Biochemist: What is the target, and where does the antibody sit on it?

Target sequence: MEVKIINDEKSSLDIEIASVTLAEVLRVYANNAGAKVSVWKREHPTKNPILHIEADNAKKVLKDAIKNLEKEIDSAVTDFKKLK

Starting antibody Fv, heavy chain (HC) and light chain (LC): VH: QVQLVQSGAEVKKPGSSVKVSCKASGGTDSIERYSWVRQAPGQGLEWMGGIVPAFGVANYAQKFQGRVTITADESTSTAYMELSSLRSEDTAVYYCARGNHEYSKSRSLLGVWGQGTLVTVSS VL: AIRMTQSPSSVSASVGDRVTITCRASQGIYNKLAWYQQKPGRAPKLLISTASTLQSGVPSRFSGGGSGRGFTLTISSLQLEDFATYYCQQAYSLPITFGQGTKVEIK

Predicted starting complex, target first:
């Protein structure tokens, strides 16, 4: 999966993501991590979504969002192992 | 080639408001930031704020927070800046400018500029 | 807000002179620095992006350098059309901020 940085400013970050599902998940987790603005949009159905994050430190918010997502995935893996 | 064309010069009384338009043509890009920069006579450049039309998100310099409203109409490719409670110190040329992200990962680069709109505030 | 400080405030120079303008940021901005030229009654014109990248149509006598906090604009051999005011601008953090400008005048 390709991730392309379109805008990389301290308080404003735009990332092109090749997955609508991942864009929506990161939108939610970035909001939970304290983003002032977390949205995404596709300009056209054939184009990748662009995730837009605004925060005092936008990269930190995204990094925290990814870290929290990883924790949830790890927790789910652990729970699934108990089914055996 | 994108071009930015602004509305004409205005003369205003103190306490009133002004709304300046900036129409983009020839390769508009709604994911770019359209910024407003003013320049008082004999002074430097001062960023007032900007908007990314695709997201509807506006940001303002603290000095203008509460007095400036920046909006965009994607259907007409036009951005607007409205400044209220005008004072004589607001006499300036008001520029709109657009980012150009082709050479850097920043919407703060101002590669395309409008011709400027002189706003004179006099009592 | 990131403060941008230019020096000198003005320079008197002759055609053919080498002119160097410096710009310092109050904090690190990587290479996210632009230079603009403005002539009286005209909108600013972007000359250099990302500290050192010349814009299309800008003469090669213009060059930019630096990173982090310290940046330079150099005009290697000043021409008549280069007499103008030059601004640096950081493109890293909102709010966008400019240096106070440097006026290049005929001696």
């Amino acid at each position: 999966m390709e991730v392309k940085i379109i805008n990389d400013e301290k308080s404003s970050l735009d990332i092109e993501i090749a997955s609508v599902t991942l864009a929506e998940v990161l939108r939610v987790y970035a909001n939970n991590a304290g983003a002032k603005v977390s949205v995404w949009k596709r300009e056209h159905p054939t184009k990748n979504p662009i995730l837009h994050i605004e925060a005092d430190n936008a990269k930190k918010v995204l990094k925290d969002a990814i870290k929290n997502l990883e924790k949830e995935i790890d927790s789910a893996v652990t729970d699934f192992k108990k089914l055996k | 080639q994108v071009q930015l064309v602004q509305s004409g010069a205005e003369v205003k009384k103190p306490g009133s408001s002004v709304k300046v338009s900036c129409k983009a043509s020839g390769g508009t890009d709604s994911i770019e930031r359209y910024s407003w920069v003013r320049q008082a006579p004999g002074q430097g450049l001062e960023w007032m704020g900007g908007i990314v039309p695709a997201f509807g998100v506006a940001n303002y310099a603290q000095k203008f927070q509460g007095r400036v409203t920046i909006t965009a109409d994607e259907s007409t490719s036009t951005a607007y800046m409205e400044l209220s409670s005008l004072r004589s110190e607001d006499t300036a040329v008001y520029y709109c400018a657009r980012g150009n992200h082709e050479y850097s990962k920043s919407r703060s680069l101002l590669g395309v500029w409008g011709q400027g709109t002189l706003v004179t505030v006099s009592s | 807000a990131i403060r941008m400080t230019q020096s000198p405030s003005s320079v008197s120079a002759s055609v053919g002179d080498r002119v160097t303008i410096t710009c310092r940021a109050s904090q690190g901005i990587y290479n996210k620095l632009a230079w603009y030229q403005q002539k009286p009654g005209r909108a600013p014109k972007l000359l250099i992006s990302t500290a050192s990248t010349l814009q299309s149509g800008v003469p090669s006598r213009f060059s930019g350098g630096g990173s982090g906090r310290g940046f330079t604009l150099t005009i290697s051999s000043l021409q008549l059309e280069d007499f103008a005011t030059y601004y640096c601008q950081q493109a890293y953090s909102l709010p966008i901020t400019f240096g106070q400008g440097t006026k290049v005048e005929i001696k």

Structural biologist: The target is a DNA-directed RNA polymerase from an archaeon, the enzyme that copies DNA into RNA; the sequence may be only one domain of it. Every structure and every binding outcome we discuss is the output of a prediction model, not a laboratory measurement. Residues are numbered sequentially along each chain.

The site is mostly strand surface, with loop residues Lys10, Ser11, Arg42 and Glu43 and a helical Lys59. It mixes charges: Lys4, Lys41 and Lys59 are basic, while Asp8, Glu9, Asp14, Glu16 and Glu54 are acidic. Between them lie greasier residues, including Ile5, Ile6, Val37, Val39, Trp40 and Ile50. For the starting antibody, the model doesn't settle on a trustworthy pose.

Biochemist: Trial 1 changes HC Val57 to Tyr, in CDR-H2. What does the larger aromatic side chain do?

Structural biologist: It gives a predicted loss, so the starting design stays the incumbent. Tyr adds a ring and a hydroxyl where Val is small and purely greasy. Neither version has a reliable pose, so no contact can explain the result.

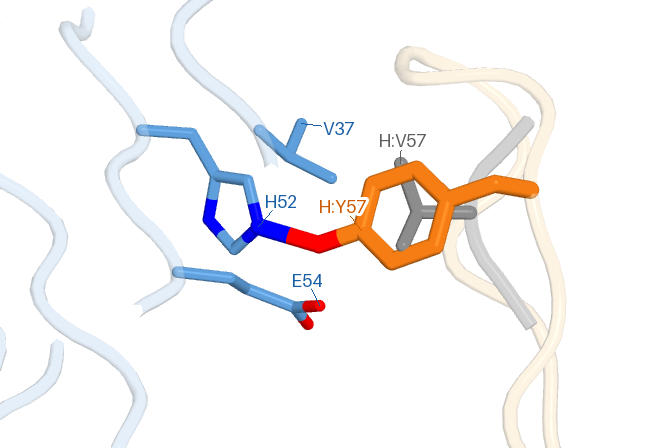
HC Val57 to Tyr, with the old side chain in gray, the new one in orange and target residues Val37, His52 and Glu54 in blue. These views use one predicted model apiece and draw its polar contacts as dashes; the text follows the consensus of the predictions, so the two can differ.

Biochemist: Trial 2 turns to CDR-H3, with HC Ser108 to Val. How does that substitution fare?

Structural biologist: Predicted binding is weaker, and Ser108 is kept. Val is close to Ser in size but cannot hydrogen-bond through its side chain. That lost polarity may matter at a site this charged, though without a dependable pose it remains a guess.

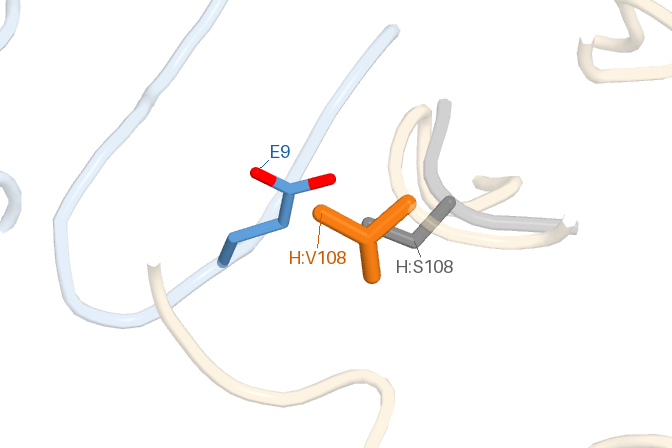
HC Ser108 to Val, shown with target residue Glu9.

Biochemist: Trial 3 stays in CDR-H3 and makes HC Ser106 to Asp. Does a negative charge help?

Structural biologist: No, it comes out behind in the prediction, and the incumbent is unchanged. The site has several acidic residues, so an added negative charge could be repelled if the loop lies near them. Again, the model offers no firm pose to test that idea.

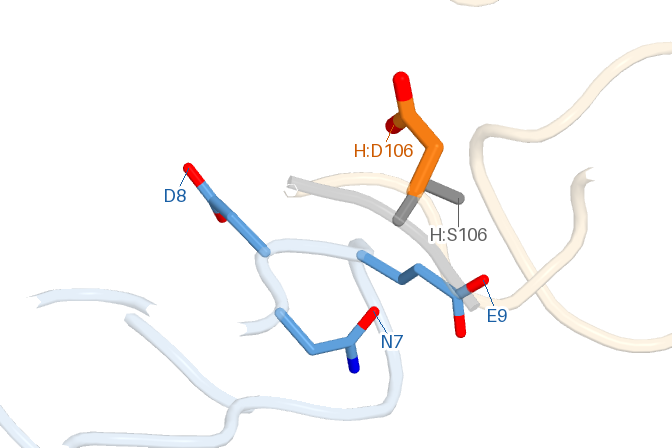
HC Ser106 to Asp, shown with target residues Asn7, Asp8 and Glu9.

Biochemist: Trial 4 combines HC Asp29 to Tyr, in CDR-H1, with HC Phe55 to Thr, in CDR-H2. What is the result?

Structural biologist: Predicted binding is reduced, and neither substitution is carried forward. One replaces a charge with an aromatic ring; the other replaces an aromatic ring with a small polar side chain. They were tried only together and without a clear pose, so the loss can't be assigned to either.

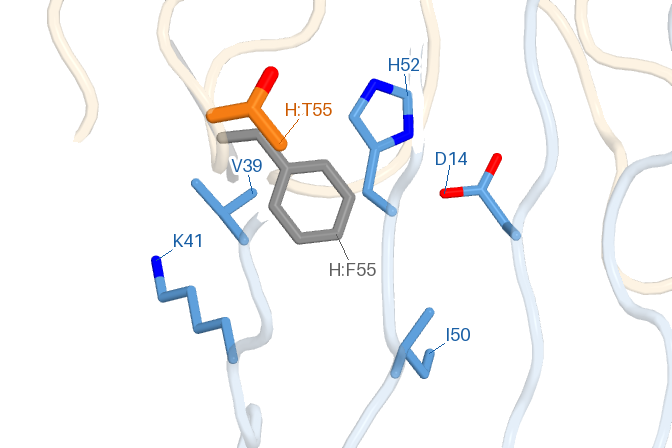
HC Phe55 to Thr, shown with target residues Asp14, Val39, Lys41, Ile50 and His52.

Biochemist: Trial 5 is HC Ala54 to Pro, at the neighboring position in CDR-H2. What happens?

Structural biologist: This one is a predicted gain, and Pro54 enters the incumbent. Ala54 had no dependable placement, whereas Pro54 is modelled in slight contact with the target's Lys41. Pro is more rigid than Ala, which may help hold the loop, but so light a contact explains little by itself.

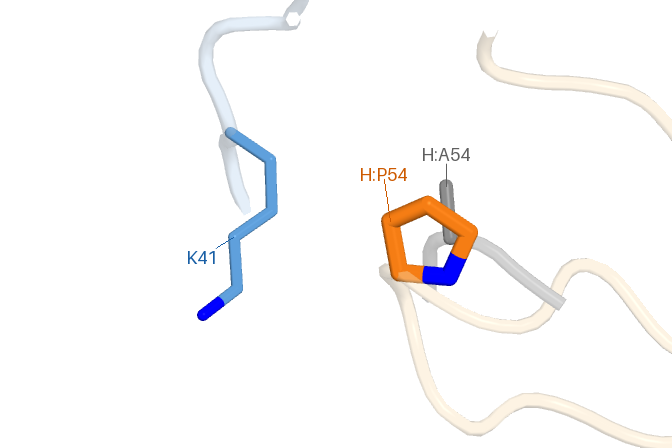
HC Ala54 to Pro, shown with target residue Lys41.

Biochemist: Trial 6 returns to HC Ser108, this time changing it to Asn. Is a polar replacement tolerated?

Structural biologist: It is not: predicted binding is much weaker, a large drop, and Ser108 stays. In the incumbent, Ser108 hydrogen-bonds to the target's Glu9. With Asn the model loses its reliable pose. Asn is also polar but bulkier, so size may be the problem; Val, which is larger than Ser and nonpolar, lost here too.

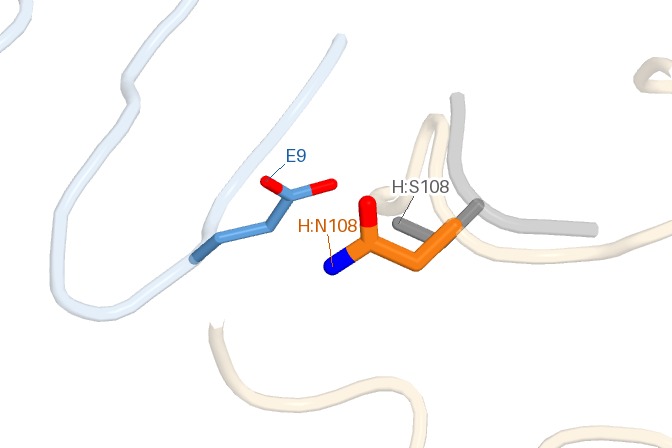
HC Ser108 to Asn, shown with target residue Glu9.

Biochemist: Trial 7 pairs HC Ser30 to Asn, in CDR-H1, with HC Lys105 to His, in CDR-H3. Where does that leave us?

Structural biologist: The pair comes out ahead in the prediction and becomes part of the incumbent. Residue 30 grazes Glu43 before and after. Lys105 only brushed Ile6, Asn7 and Asp8, while His105 forms a backbone-to-backbone hydrogen bond with Asp8. Elsewhere, Pro54 now packs against Lys41, and HC His101 hydrogen-bonds to Glu43. The new contacts fit the gain, but the two substitutions can't be credited separately.

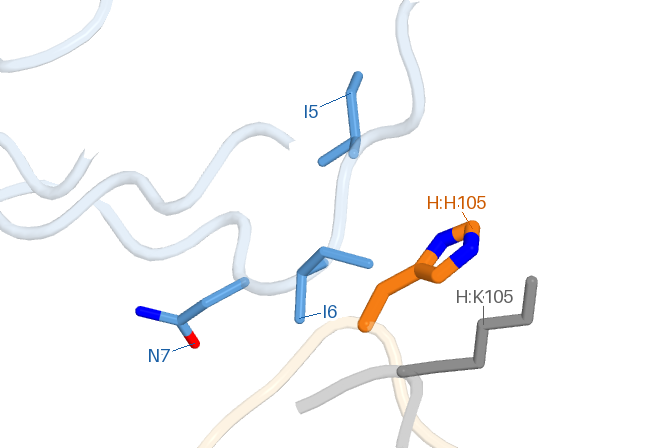
HC Lys105 to His, shown with target residues Ile5, Ile6 and Asn7.

Biochemist: Trial 8 lengthens a CDR-H2 side chain, HC Asn59 to Gln. Does the extra reach pay off?

Structural biologist: Not here; predicted binding is weaker, and Asn59 remains. Asn59 touches the target's Glu54 only lightly, while Gln59 hydrogen-bonds to it. On contacts alone one would expect an improvement, so they don't explain this loss. A visible new bond is no guarantee of a better prediction.

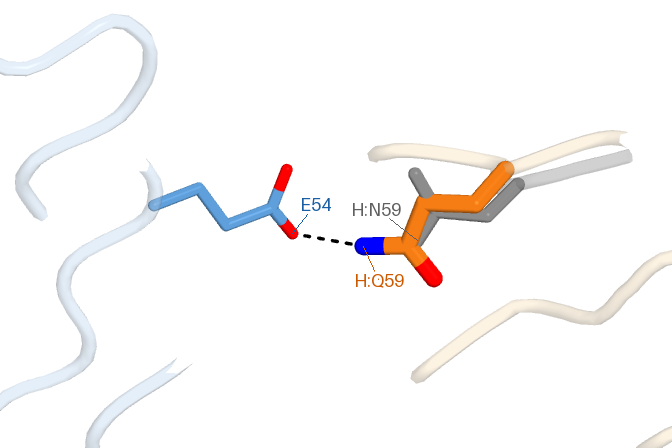
HC Asn59 to Gln, shown with target residue Glu54.

Biochemist: Trial 9 moves to the light chain, with LC Ser93 to Asp in CDR-L3. What does the charge do there?

Structural biologist: It brings a predicted gain, and Asp93 is carried forward. Ser93 merely grazed Lys10. Asp93 packs on Lys10 and hydrogen-bonds to both the side chain and the backbone of Ser11. Two heavy-chain hydrogen bonds disappear, His101 to Glu43 and Ser106 to Glu9, yet the balance is favorable. A likely reason is that a negative side chain suits a spot beside a lysine.

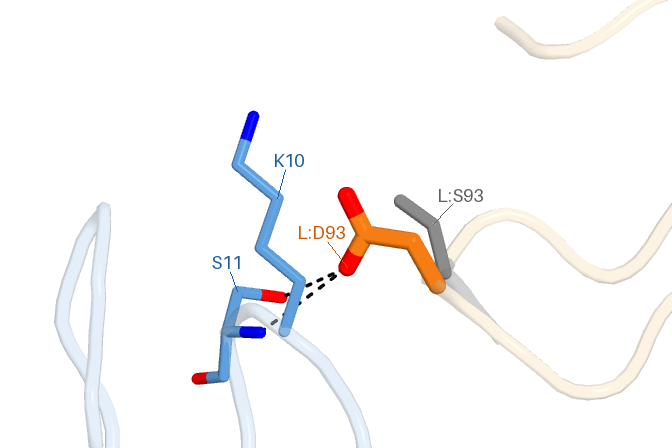
LC Ser93 to Asp, shown with target residues Lys10 and Ser11.

Biochemist: Trial 10 brings Tyr back at HC Val57 and adds HC Asn59 to Arg. How does the combination do?

Structural biologist: Predicted binding is unchanged, so the incumbent stands. Tyr57 packs on Val37 and Glu54, which Val57 only skimmed. Arg59 forms a salt bridge with Glu54 and a hydrogen bond to Ser11, where Asn59 had just a light touch on Glu54. The contacts look richer, but the prediction doesn't reward them, and they don't tell us why.

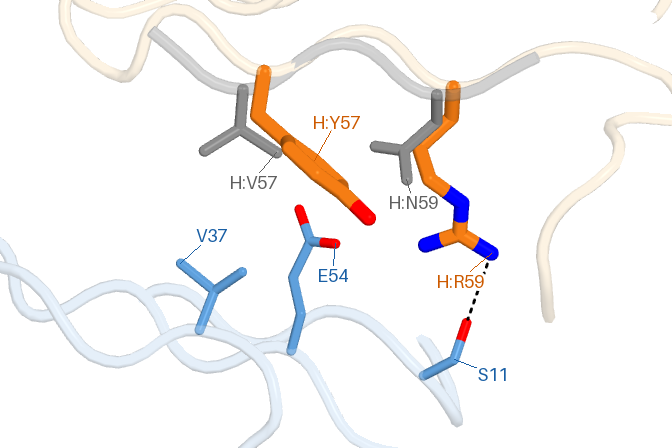
HC Val57 to Tyr and HC Asn59 to Arg, shown with target residues Ser11, Val37 and Glu54.

Biochemist: Trial 11 revisits CDR-H3, with HC His105 to Tyr. Any difference?

Structural biologist: None to speak of; the prediction places it level with the incumbent, which keeps His105. Tyr105 gives up the backbone hydrogen bond with Asp8 and lightly touches Ile6 and Asn7. Meanwhile, His101 regains its hydrogen bond to Glu43. One contact lost and another gained may roughly cancel.

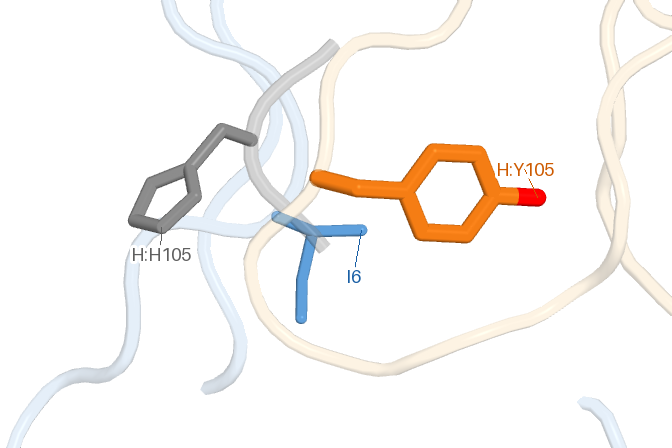
HC His105 to Tyr, shown with target residue Ile6.

Biochemist: Trial 12 joins HC Ile31 to Phe, in CDR-H1, and HC Ser106 to Asn, in CDR-H3. What do we see?

Structural biologist: Predicted binding is stronger, and both substitutions join the incumbent. Ile31 packed on Lys41 and Glu43 and made a backbone hydrogen bond to Glu43. Phe31 loses that bond but packs on Lys41, Arg42, Glu43 and Ile50, and HC Phe55 now packs on Ile50 too. Asn106 keeps Ser106's light contacts with Ile6, Asn7 and Glu9 and adds Asp8. The broader aromatic surface is a plausible source of the gain, but Asn106 may contribute as well.

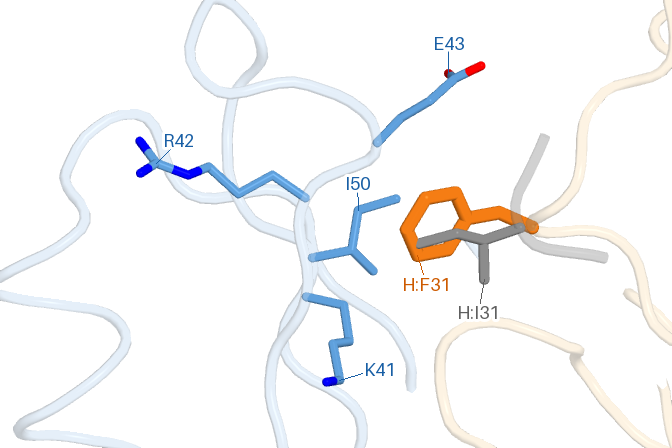
HC Ile31 to Phe, shown with target residues Lys41, Arg42, Glu43 and Ile50.

Biochemist: Trial 13 trims LC Ala51 to Gly, in CDR-L2. Does it matter?

Structural biologist: Predicted binding is unchanged, and Ala51 is retained. Neither residue makes a steady contact with the target, which fits the flat result.

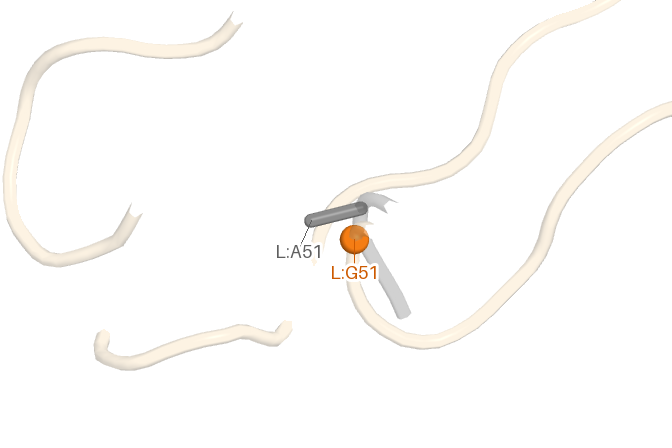
LC Ala51 to Gly, with no target residue close enough to be drawn.

Biochemist: Trial 14 puts an aromatic into CDR-L3, LC Leu94 to Tyr. Is it welcome?

Structural biologist: It comes out behind in the prediction, so Leu94 stays. Leu94 lightly touches Glu9, Ser11 and Ser12; Tyr94 keeps only Glu9 and Ser12. The neighboring Asp93 gains a salt bridge with Lys10, but that doesn't rescue the outcome. The bulkier ring may fit less well, though such small contact changes are weak evidence.

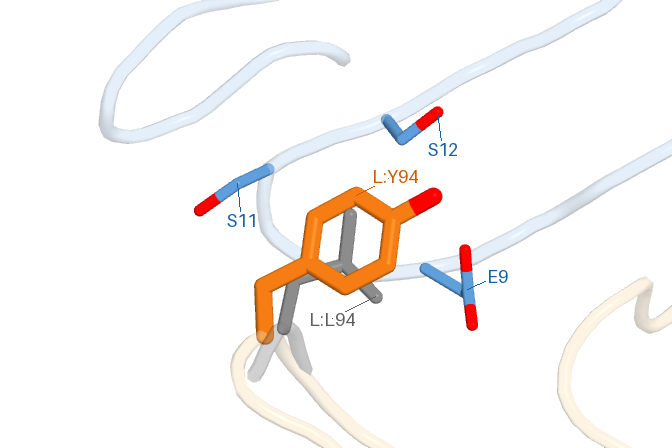
LC Leu94 to Tyr, shown with target residues Glu9, Ser11 and Ser12.

Biochemist: Trial 15 makes two changes, HC Asn106 to Pro and LC Asp93 to Thr. How do they fare?

Structural biologist: They produce a large predicted loss, and the incumbent keeps Asn106 and Asp93. Thr93 still hydrogen-bonds to Ser11 but loses the packing on Lys10 and the bond to Ser11's backbone. Pro106 packs on Glu9 but no longer touches Ile6, Asn7 or Asp8. Phe31 also stops packing on Lys41 and Arg42. New backbone hydrogen bonds, from Pro54 to Lys41 and from HC Arg107 to Glu9, don't compensate. Losing the negative charge beside Lys10 probably hurts, but the two changes can't be separated.

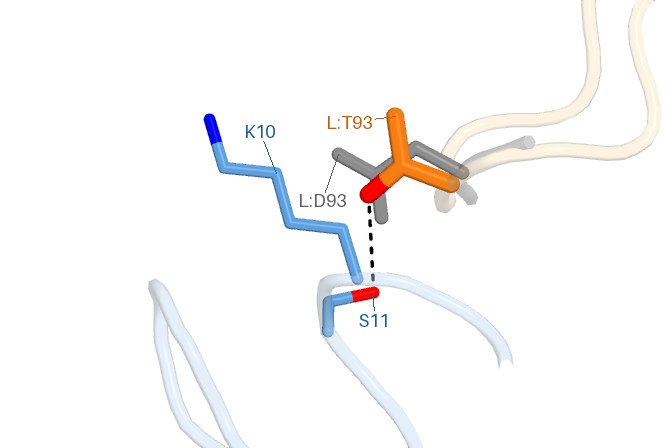
LC Asp93 to Thr, shown with target residues Lys10 and Ser11.

Biochemist: Trial 16 returns HC Pro54 to Ala and changes LC Tyr92 to Gln. What is the verdict?

Structural biologist: Predicted binding is improved, and both are carried forward. Ala54 swaps Pro54's packing on Lys41 for a backbone hydrogen bond to it. Gln92 keeps the backbone-to-backbone bond with Lys10 but drops Tyr92's packing. HC Glu74, in the framework, gains a salt bridge with Lys41, a natural match of charges. Less favorably, LC Lys32 now sits near the target's Lys59, another positive charge. Which substitution drives the gain is unresolved.

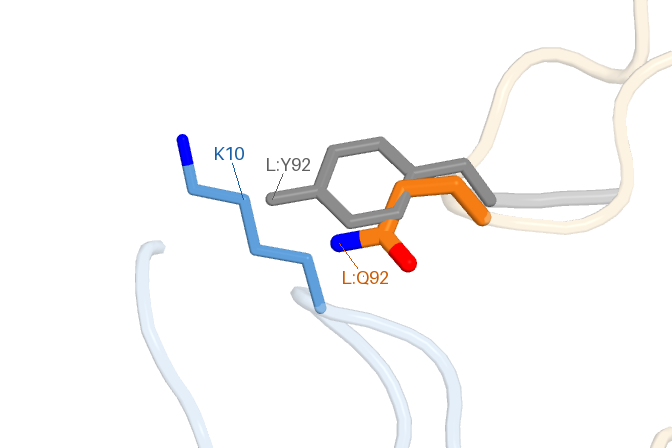
LC Tyr92 to Gln, shown with target residue Lys10.

Biochemist: Trial 17 reverses a charge in CDR-H3, HC Glu102 to Arg. What follows?

Structural biologist: It yields a predicted gain, and Arg102 enters the incumbent. Glu102 had no steady target contact. Arg102 packs on Ile6 and forms a salt bridge with Glu43, and its positive charge there probably accounts for part of the gain. Nearby, HC Tyr103 now packs on Lys4 and Ile6 and hydrogen-bonds to Glu16, while Phe31 gives up Arg42.

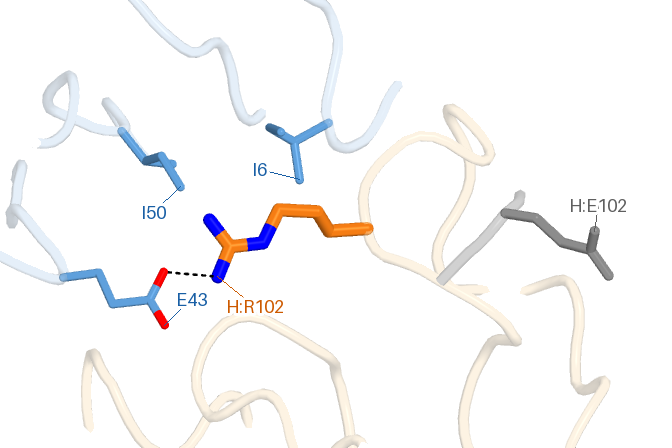
HC Glu102 to Arg, with the old binder laid onto the new pose and target residues Ile6, Glu43 and Ile50 shown.

Biochemist: So which design finishes best, and how does it compare with the start?

Structural biologist: The design from trial 17 is the overall best. Its predicted binding is far stronger than the starting antibody's, and the model is now confident of the interface. Whether it really binds is unknown.

Final design, heavy and light chains: VH: QVQLVQSGAEVKKPGSSVKVSCKASGGTDNFERYSWVRQAPGQGLEWMGGIVPAFGVANYAQKFQGRVTITADESTSTAYMELSSLRSEDTAVYYCARGNHRYSHNRSLLGVWGQGTLVTVSS VL: AIRMTQSPSSVSASVGDRVTITCRASQGIYNKLAWYQQKPGRAPKLLISTASTLQSGVPSRFSGGGSGRGFTLTISSLQLEDFATYYCQQAQDLPITFGQGTKVEIK

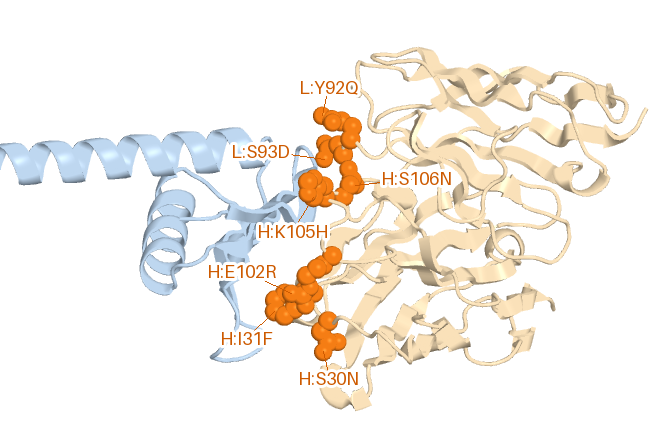
The whole final complex, with the target in pale blue, the binder in pale orange and the side chains that differ from the start as orange spheres.

Biochemist: What does this target want from a binder?

Structural biologist: The predictions favor matching its charges while covering its greasy patches. On the heavy chain, Arg102 pairs with Glu43, Arg33 with Glu9, Arg107 with Asp14 and Glu74 with Lys41. On the light chain, Lys32 pairs with Asp8, despite its closeness to Lys59, and Asp93 serves Lys10 and Ser11. Of these, only Arg102 and Asp93 were tested as single substitutions that gained.

Aromatic side chains suit the strand surface: Phe31 packs on Lys41, Glu43 and Ile50, and Phe55 spans Val39 to His52. Phe31 arrived alongside Asn106, however, and Phe55 was replaced only in a paired trial, so their separate worth is unproven.

At HC 108, keep the small, polar Ser, which bonds to Glu9; both Val and Asn lose. At HC 106, avoid Asp, and be wary of Pro, which was tried only with Thr93. At LC 94, Leu is preferred to Tyr. HC 105 tolerates His or Tyr, and HC 54 has gained with Pro and, alongside Gln92, with Ala. Finally, don't judge by contacts alone: Gln59 gains a hydrogen bond and still comes out behind.